Tuning a nanobody against a Heliomicrobium carrier domain

The target is a carrier domain-containing protein from Heliomicrobium, possibly a single domain of it.

Target sequence: MQVERDRIVALIMDVLADVVEDEALPEGFPPKTDWNEQIKIFGRDGLLDSVGLVTLIVDVEQQVEEQTGRSIVLADERAMSQKQSPFQTIGTLADYVMTLF

Starting nanobody (VHH): QVQLVESGGGVVQTGDSLMLSCTVSGHTVSEYSYGWFRQTPRKQREFVAAITRIRDVPIYGNSVKGRFTVSRDNAKNMVYLRMNSLKPEDTAVYFCAVKSPESARRRRADSYAYWGQGTQVTVSS

The two are predicted to dock like this:
């Protein structure tokens, strides 16, 4: 069974919204109804700090396995230390997840 | 049909511990994710904790992290919430619920399909 990128984008968007469910979004950050894959997760102007990023990573791994049966690892040193981080936006993270299948 | 029954609520003092149980019938407990929510009269249900289907990963609301522990016993079809260092602010009706498998959201009440009737926890100062 083939996993479509659009499903992974939607999954990541839902996890991100869930991680920040109980928080007010920063001033000027798009409302959740306007989110798309360009939304910044971590880094400059990113929504999450390092604790929030770890929370998101763990839940994305869980949701991918729950919904697709595929076990993936996102929390490794190589992914987190890259200058072009896969965790920059919803889209870059989706692209990275797709490479792990 | 799925039924959830919470038990273990009661009146305790600040600093006490209490363990809530959720008895699950009509489902195999290991096949689902579960959540605990709480509600006071003036507020919407507040997310307390969740436990994932895969590898039993616990997830906590900010107000209870470090004090509460969620777990389950698949052989007994039970989900538990251990509450330590209780505060008056923890006073609420506590509900357990089964997460809808299609939702990736764990902290929202509308991601949960079946709910128990609730058990009252009252923490006096």
């Amino acid at each position: 069974m083939q996993v479509e990128r659009d499903r992974i984008v939607a999954l990541i968007m839902d996890v991100l919204a869930d991680v920040v469910e109980d928080e007010a979004l920063p001033e000027g950050f798009p409302p959740k109804t306007d989110w798309n894959e360009q939304i910044k997760i971590f880094g400059r102007d990113g929504l999450l700090d390092s604790v929030g990023l770890v929370t998101l990573i763990v839940d994305v791994e869980q949701q991918v396995e729950e919904q697709t049966g595929r076990s993936i690892v996102l929390a490794d040193e190589r992914a987190m230390s890259q200058k072009q981080s896969p965790f920059q936006t919803i889209g870059t993270l989706a692209d990275y997840v797709m490479t792990l299948f | 049909q799925v039924q959830l029954v919470e038990s273990g609520g009661g009146v305790v003092q600040t600093g006490d511990s209490l363990m809530l149980s959720c008895t699950v019938s009509g489902h195999t407990v290991s096949e689902y994710s579960y959540g605990w929510f709480r509600q006071t009269p003036r507020k919407q249900r507040e997310f307390v904790a969740a436990i994932t289907r895969i590898r039993d990963v616990p997830i906590y609301g900010n107000s209870v992290k470090g004090r509460f522990t969620v777990s389950r016993d698949n052989a007994k079809n039970m989900v538990y919430l251990r509450m330590n260092s209780l505060k008056p602010e923890d006073t609420a009706v506590y509900f357990c619920a089964v997460k809808s498998p299609e939702s990736a959201r764990r902290r929202r009440a509308d991601s949960y399909a079946y709910w128990g009737q609730g058990t009252q926890v009252t923490v006096s100062s």

Residues are numbered sequentially along each chain, not by an antibody scheme. All structures and binding changes here are computed predictions, not measurements.

The starting design lays two loops against an acidic, mostly helical face. In the binder's CDR2, T52, I54 and R55 meet target Q62, E65 and E66. In CDR3, A104 rests against target Q63, and the arginines from R105 to R108 reach target D14, D18, E21, D59 and E66. Each variant is built on the running best, initially this design, and compared with it.

1. R55L replaces a CDR2 arginine that forms a salt bridge with target E65. Introduced into the binder, it lowers predicted affinity. Leucine only grazes target Q62, and binder A104 loses its backbone hydrogen bond to target Q63. The missing charge pair is the likely cost.

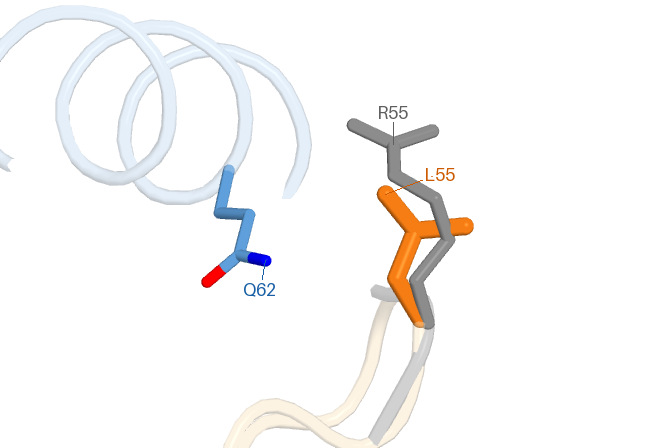
R55L near target Q62, with the old binder laid onto the new pose, the old side chain gray, the new one orange and target residues blue. Only one of the repeated predictions is pictured each time, with dashes for its possible hydrogen bonds; the text counts only contacts that most of the models share.

2. T52E changes a CDR2 threonine that hydrogen-bonds to target Q62. The substitution makes modelled binding weaker. Glutamate lies against target Q62 and hydrogen-bonds to Q63, but sits close to target E66, which trades its salt bridge with binder R106 for one with R53. Repulsion between the acids may outweigh the new contacts.

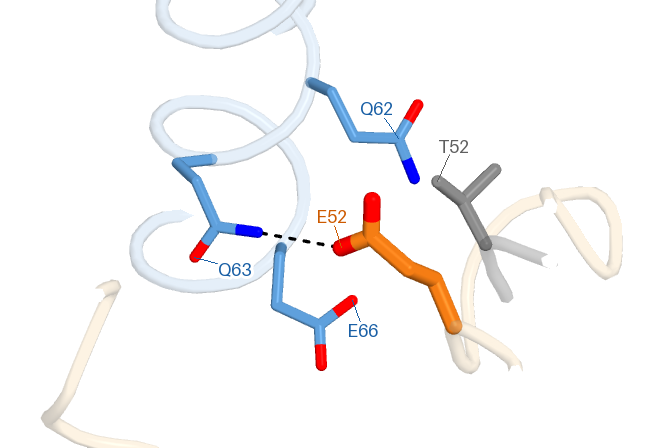
T52E with target Q62, Q63 and E66.

3. R107H and R108P together replace CDR3 arginines that form salt bridges with target D18 and E21, respectively. With this pair, predicted binding comes out far weaker than for the running best. The binder cannot be placed reliably, so there are no new contacts to read. Lost charge or proline's backbone constraint could be responsible.

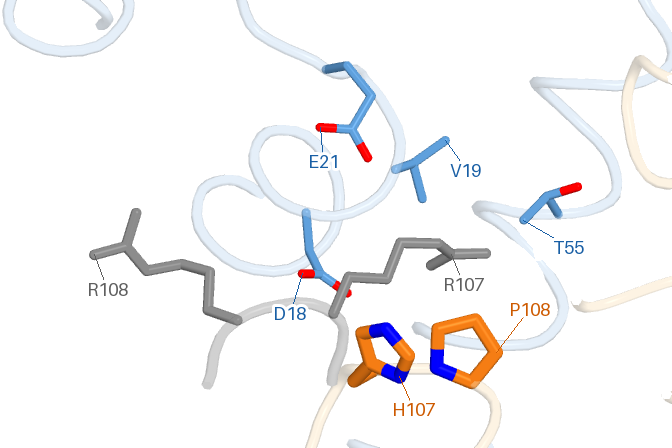
R107H and R108P with target D18, V19, E21 and T55.

4. R107Y changes only the arginine that lies against target D18 and E21 and pairs with D18. In this binder, it reduces computed binding. Tyrosine keeps the backbone hydrogen bond and contact with target D18, but cannot form the salt bridge. This suggests that bulk is a poor substitute for charge here.

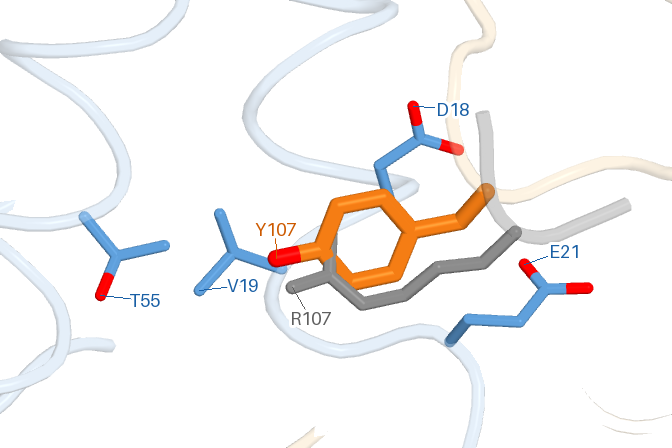
R107Y with target D18, V19, E21 and T55.

5. R105K alters a CDR3 arginine that stretches across target D14, A17 and D18, forming salt bridges with D18 and E21 despite the nearby positive charge of target K32. Taken on its own, it appears to disfavor predicted binding strongly. No dependable pose emerges. Since lysine keeps the charge, arginine's reach and its flat, hydrogen-bonding guanidinium group probably matter.

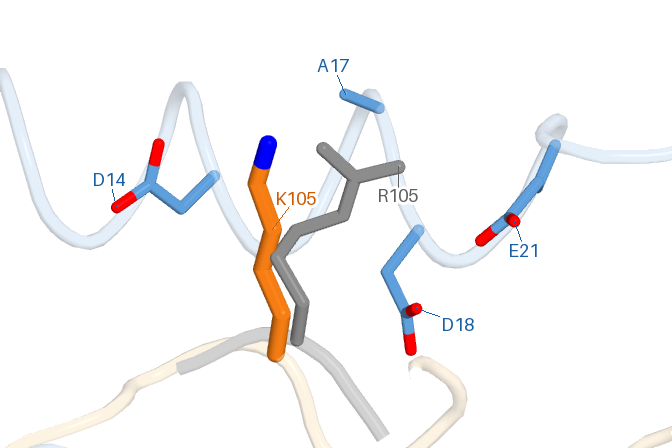
R105K with target D14, A17, D18 and E21.

6. T52A and R105I remove the hydroxyl that bonds to target Q62 and the arginine that bridges target D18 and E21. Together they seem to hurt modelled binding. Alanine merely brushes target V58, D59 and Q62, while isoleucine rests on target D18. The pose shifts, parting binder R55 from target E65. Lost polar contacts are a plausible cause, though neither substitution is isolated.

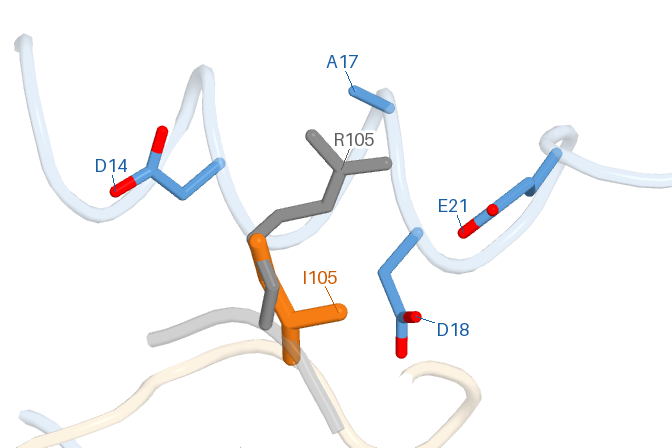
R105I with target D14, A17, D18 and E21.

7. A104Y and R108N change the CDR3 alanine that nestles against target Q63 and the arginine paired with target E21. Introduced together, they severely compromise predicted affinity. The binder's placement becomes uncertain. Tyrosine might crowd the interface and asparagine lacks the charge, but their effects cannot be separated.

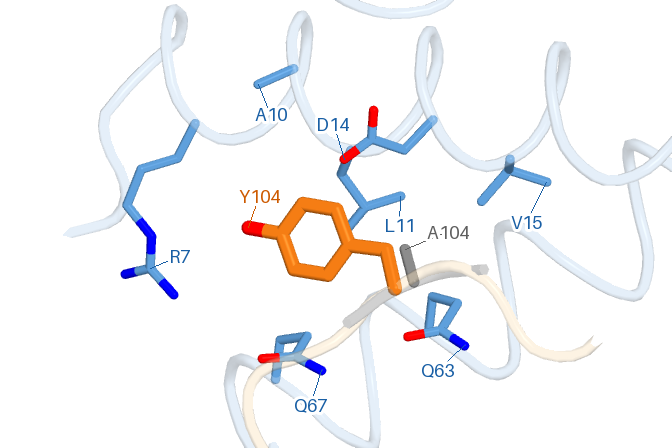
A104Y with target residues including L11, D14, V15, Q63 and Q67.

8. R106T shortens a CDR3 arginine that forms salt bridges with target D59 and E66 and a backbone hydrogen bond to target D18. It makes predicted binding stronger and is carried forward. Threonine keeps the backbone bond, and binder R107 now pairs with target D59, although binder R105 loses its bridge to target D18. Thinning a crowded run of positive charges may help the loop settle, but the contacts alone do not explain the gain.

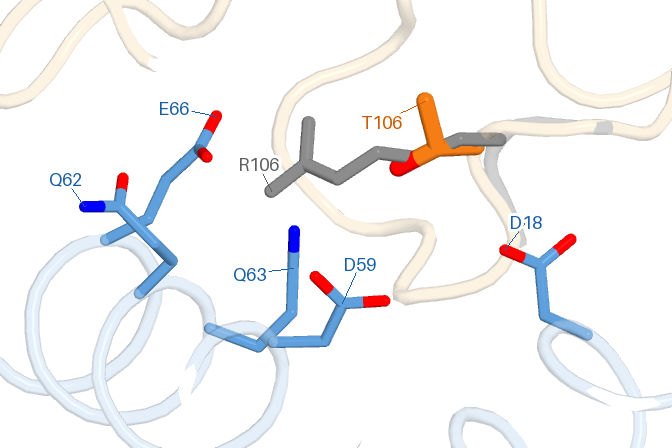
R106T with target D18, D59, Q62, Q63 and E66.

9. I54T replaces a CDR2 isoleucine that lies against target Q62, E65 and E66, with a backbone hydrogen bond to Q62. With I54T, computed binding comes out weaker than for the running best. Threonine hydrogen-bonds to target Q62 but fits closely only against E65, while binder S33 and R53 engage target E66. In this setting, the smaller side chain may cover the helix less well.

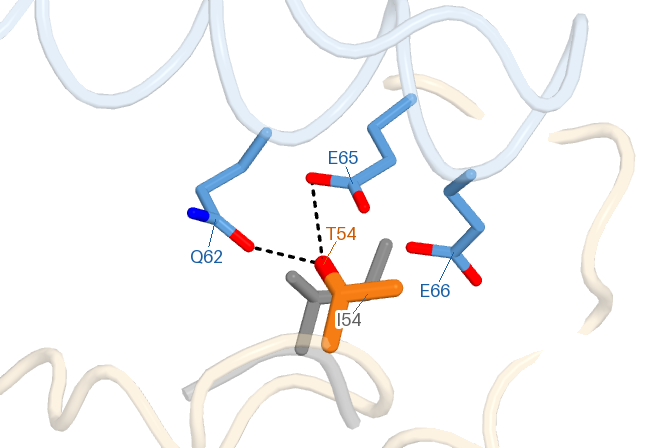
I54T with target Q62, E65 and E66.

10. S33R enlarges a CDR1 serine that makes no consistent contact with the target. In this binder, it sharply reduces predicted binding. Arginine leans on target Q62 and forms a salt bridge with target E66. These favorable-looking contacts do not explain the loss; bulk beside CDR2 may be the difficulty.

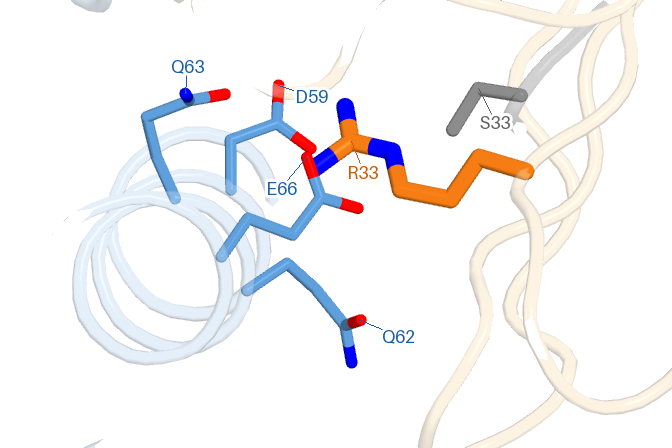
S33R with target D59, Q62, Q63 and E66.

11. R55K and R105N replace the arginines paired with target E65 and E21, respectively. Taken together, they appear to disfavor modelled binding strongly. No trustworthy pose is found. The result fits the sensitivity seen with R105K, though the CDR2 substitution may also contribute.

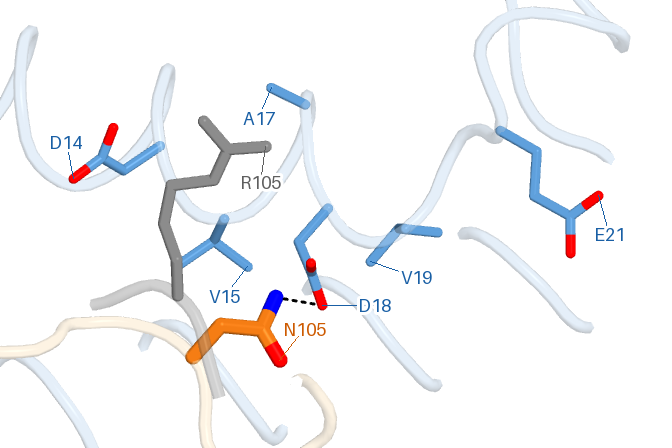
R105N with target residues including D14, A17, D18 and E21.

12. R105G removes the side chain that covers target D14 and D18 and pairs with target E21. It seems to hurt predicted binding badly. Glycine scarcely reaches target D18, and binder R108 also loses its salt bridge to target E21. Binder R105 may therefore help position its neighbors as well as making contacts itself.

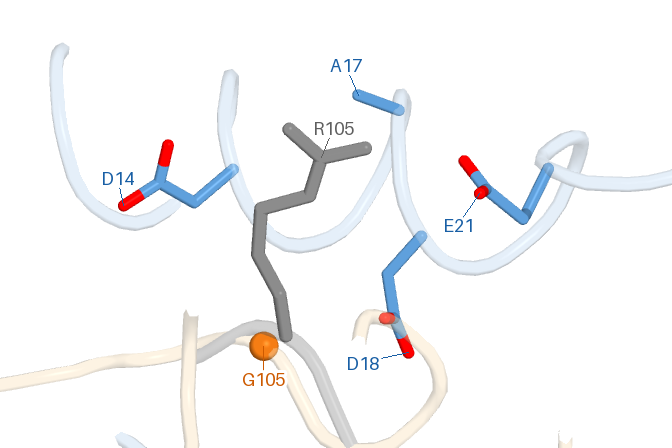
R105G with target D14, A17, D18 and E21.

13. S33L and R53K change the CDR1 serine, which has no regular partner, and a CDR2 arginine that just skims target E66. Introduced together, they give a much lower computed affinity. Leucine brushes target Q63 and E66, lysine finds no lasting contact, and binder I54 loses its backbone bond to target Q62. Either substitution could be disturbing how CDR2 sits.

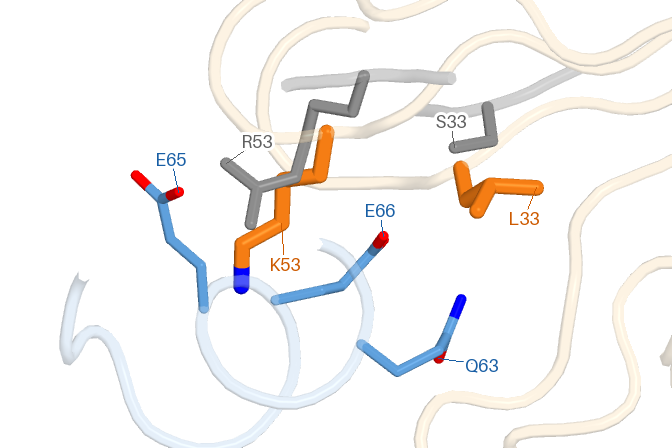
R53K and S33L with target Q63, E65 and E66.

14. S33I puts a branched hydrophobic residue in place of the same unengaged serine. It makes predicted binding far weaker. Isoleucine presses against target E66, but hydrogen bonds disappear between binder T52 and I54 and target Q62, and between binder E102 and target Q67. Added bulk again seems to unsettle the neighboring loops.

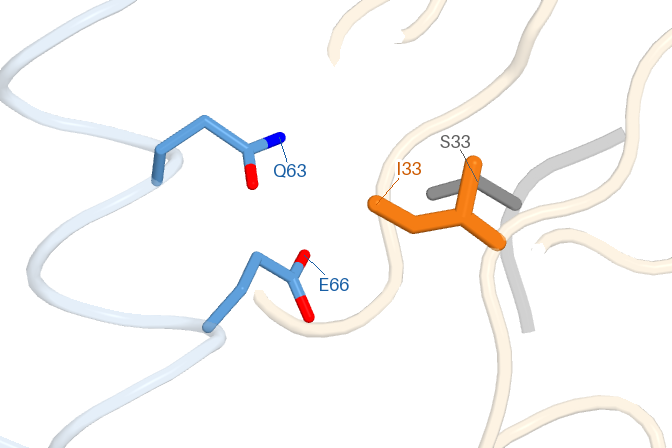
S33I with target Q63 and E66.

15. I54N swaps the isoleucine lying across target Q62, E65 and E66 for a polar amide. With I54N, modelled binding comes out far weaker than for the running best. Asparagine rests against target E65 and hydrogen-bonds to its backbone, but lets go of Q62 and E66. Its shape may be less suited to spanning this turn of helix.

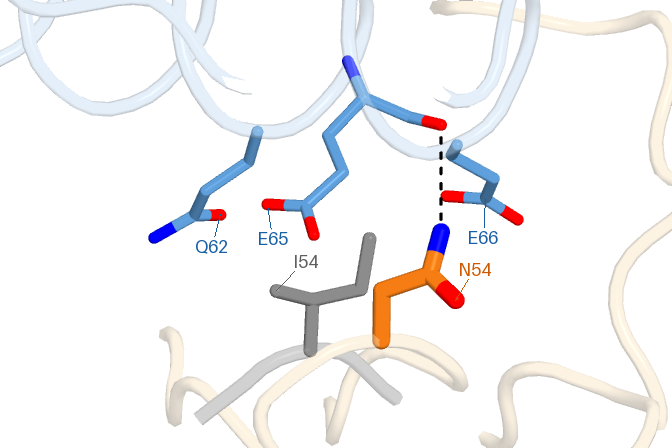
I54N with target Q62, E65 and E66.

16. I59H changes a CDR2 isoleucine that hardly reaches target D59. In this binder, it boosts predicted binding and joins R106T in the running best. Histidine sits against target D59 and hydrogen-bonds to it, probably suiting the carboxylate better than a hydrocarbon does. Binder R55 and R105 gain salt bridges to target E61 and D18, and binder V57 meets target V58. In exchange, binder R107 releases target D59, and binder T52 and I54 lose their hydrogen bonds to target Q62.

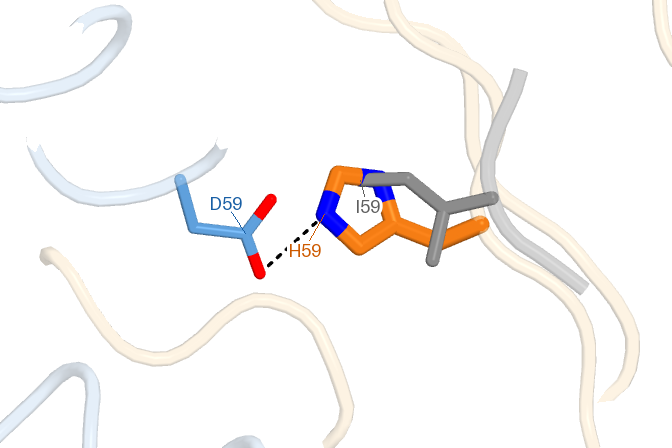
I59H with target D59.

17. S33H replaces the CDR1 serine, which now lightly touches target E66. Taken on its own, it appears to disfavor computed binding. Histidine finds no stable partner, and binder I54 slips off target E66, although CDR2 gains polar contacts. The contacts give no clear explanation, but the result fits a preference for a small residue here.

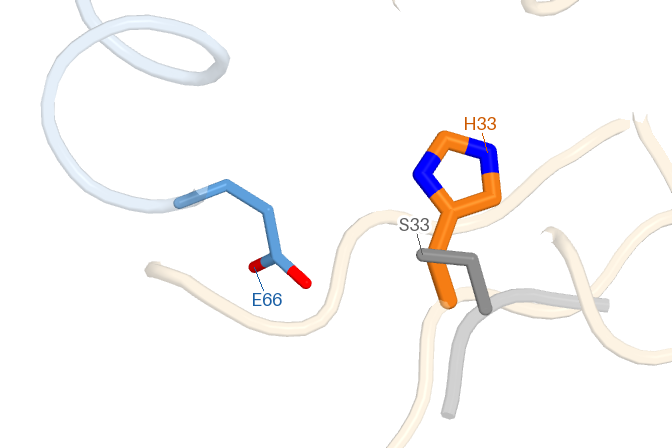
S33H with target E66.

18. I54T and S100N change the isoleucine resting on target Q62, E65 and E66 and a CDR3 serine with no persistent target contact. The pair seems to help predicted binding, and both are carried forward. Threonine hydrogen-bonds to the side chain and backbone of target Q62 while staying against E65 and E66, and binder R53 and R55 add contacts. Binder N100 remains unengaged. Because I54T alone loses in variant 9, the gain may depend on S100N, on the presence of binder H59, or on both.

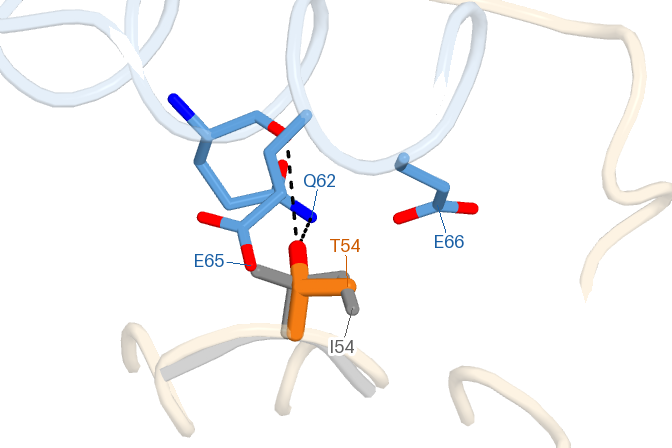
I54T with target Q62, E65 and E66.

19. R108W replaces the CDR3 arginine that lies along target E21 and pairs with it. Introduced into the binder, it greatly compromises predicted affinity. Tryptophan only grazes target D18, and binder R105 also loses its bridge to target E21. New salt bridges from binder R53 and R107 apparently cannot make up for leaving that acid unpaired.

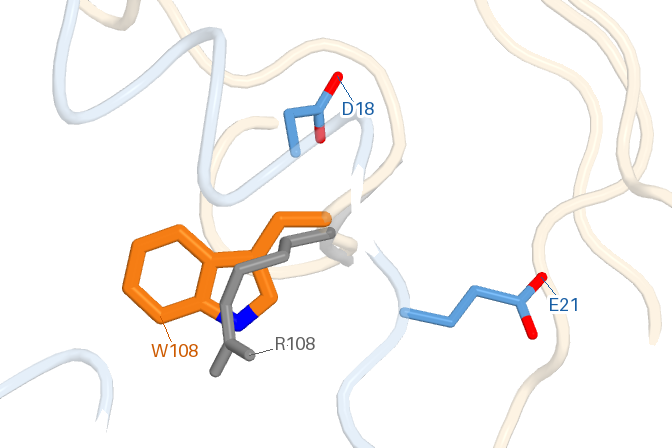
R108W with target D18 and E21.

The overall best is variant 18, which carries I54T, I59H, S100N and R106T. It is predicted to bind far better than the starting design, and its interface is modelled with confidence.

Final sequence: QVQLVESGGGVVQTGDSLMLSCTVSGHTVSEYSYGWFRQTPRKQREFVAAITRTRDVPHYGNSVKGRFTVSRDNAKNMVYLRMNSLKPEDTAVYFCAVKNPESARTRRADSYAYWGQGTQVTVSS

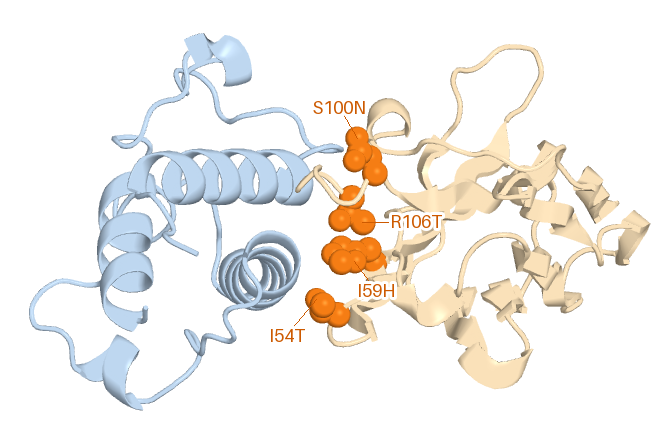
The whole final complex, with the target pale blue, the binder pale orange and the side chains that differ from the start as orange spheres.

The predictions favor a binder that meets this acidic face with well-placed arginines and short hydrogen-bonding side chains. In CDR3, they favor arginine at 105, 107 and 108, gathered around target D14, D18 and E21; at 105, even lysine falls far short. Position 106 holds target D18 through its backbone and fares better as threonine, so placement seems to matter more than total charge.

In CDR2, they favor arginine at 55 for target E61 and E65, histidine at 59 for target D59, and binder T52 kept against target Q62. Binder position 54 does best when it spans target Q62, E65 and E66, as isoleucine does, with threonine favored only alongside binder H59 and N100. The predictions argue against an acid at binder position 52, asparagine at 54, leucine at 55, aromatic replacements at 107 or 108, and larger side chains at 33, even ones that add a salt bridge.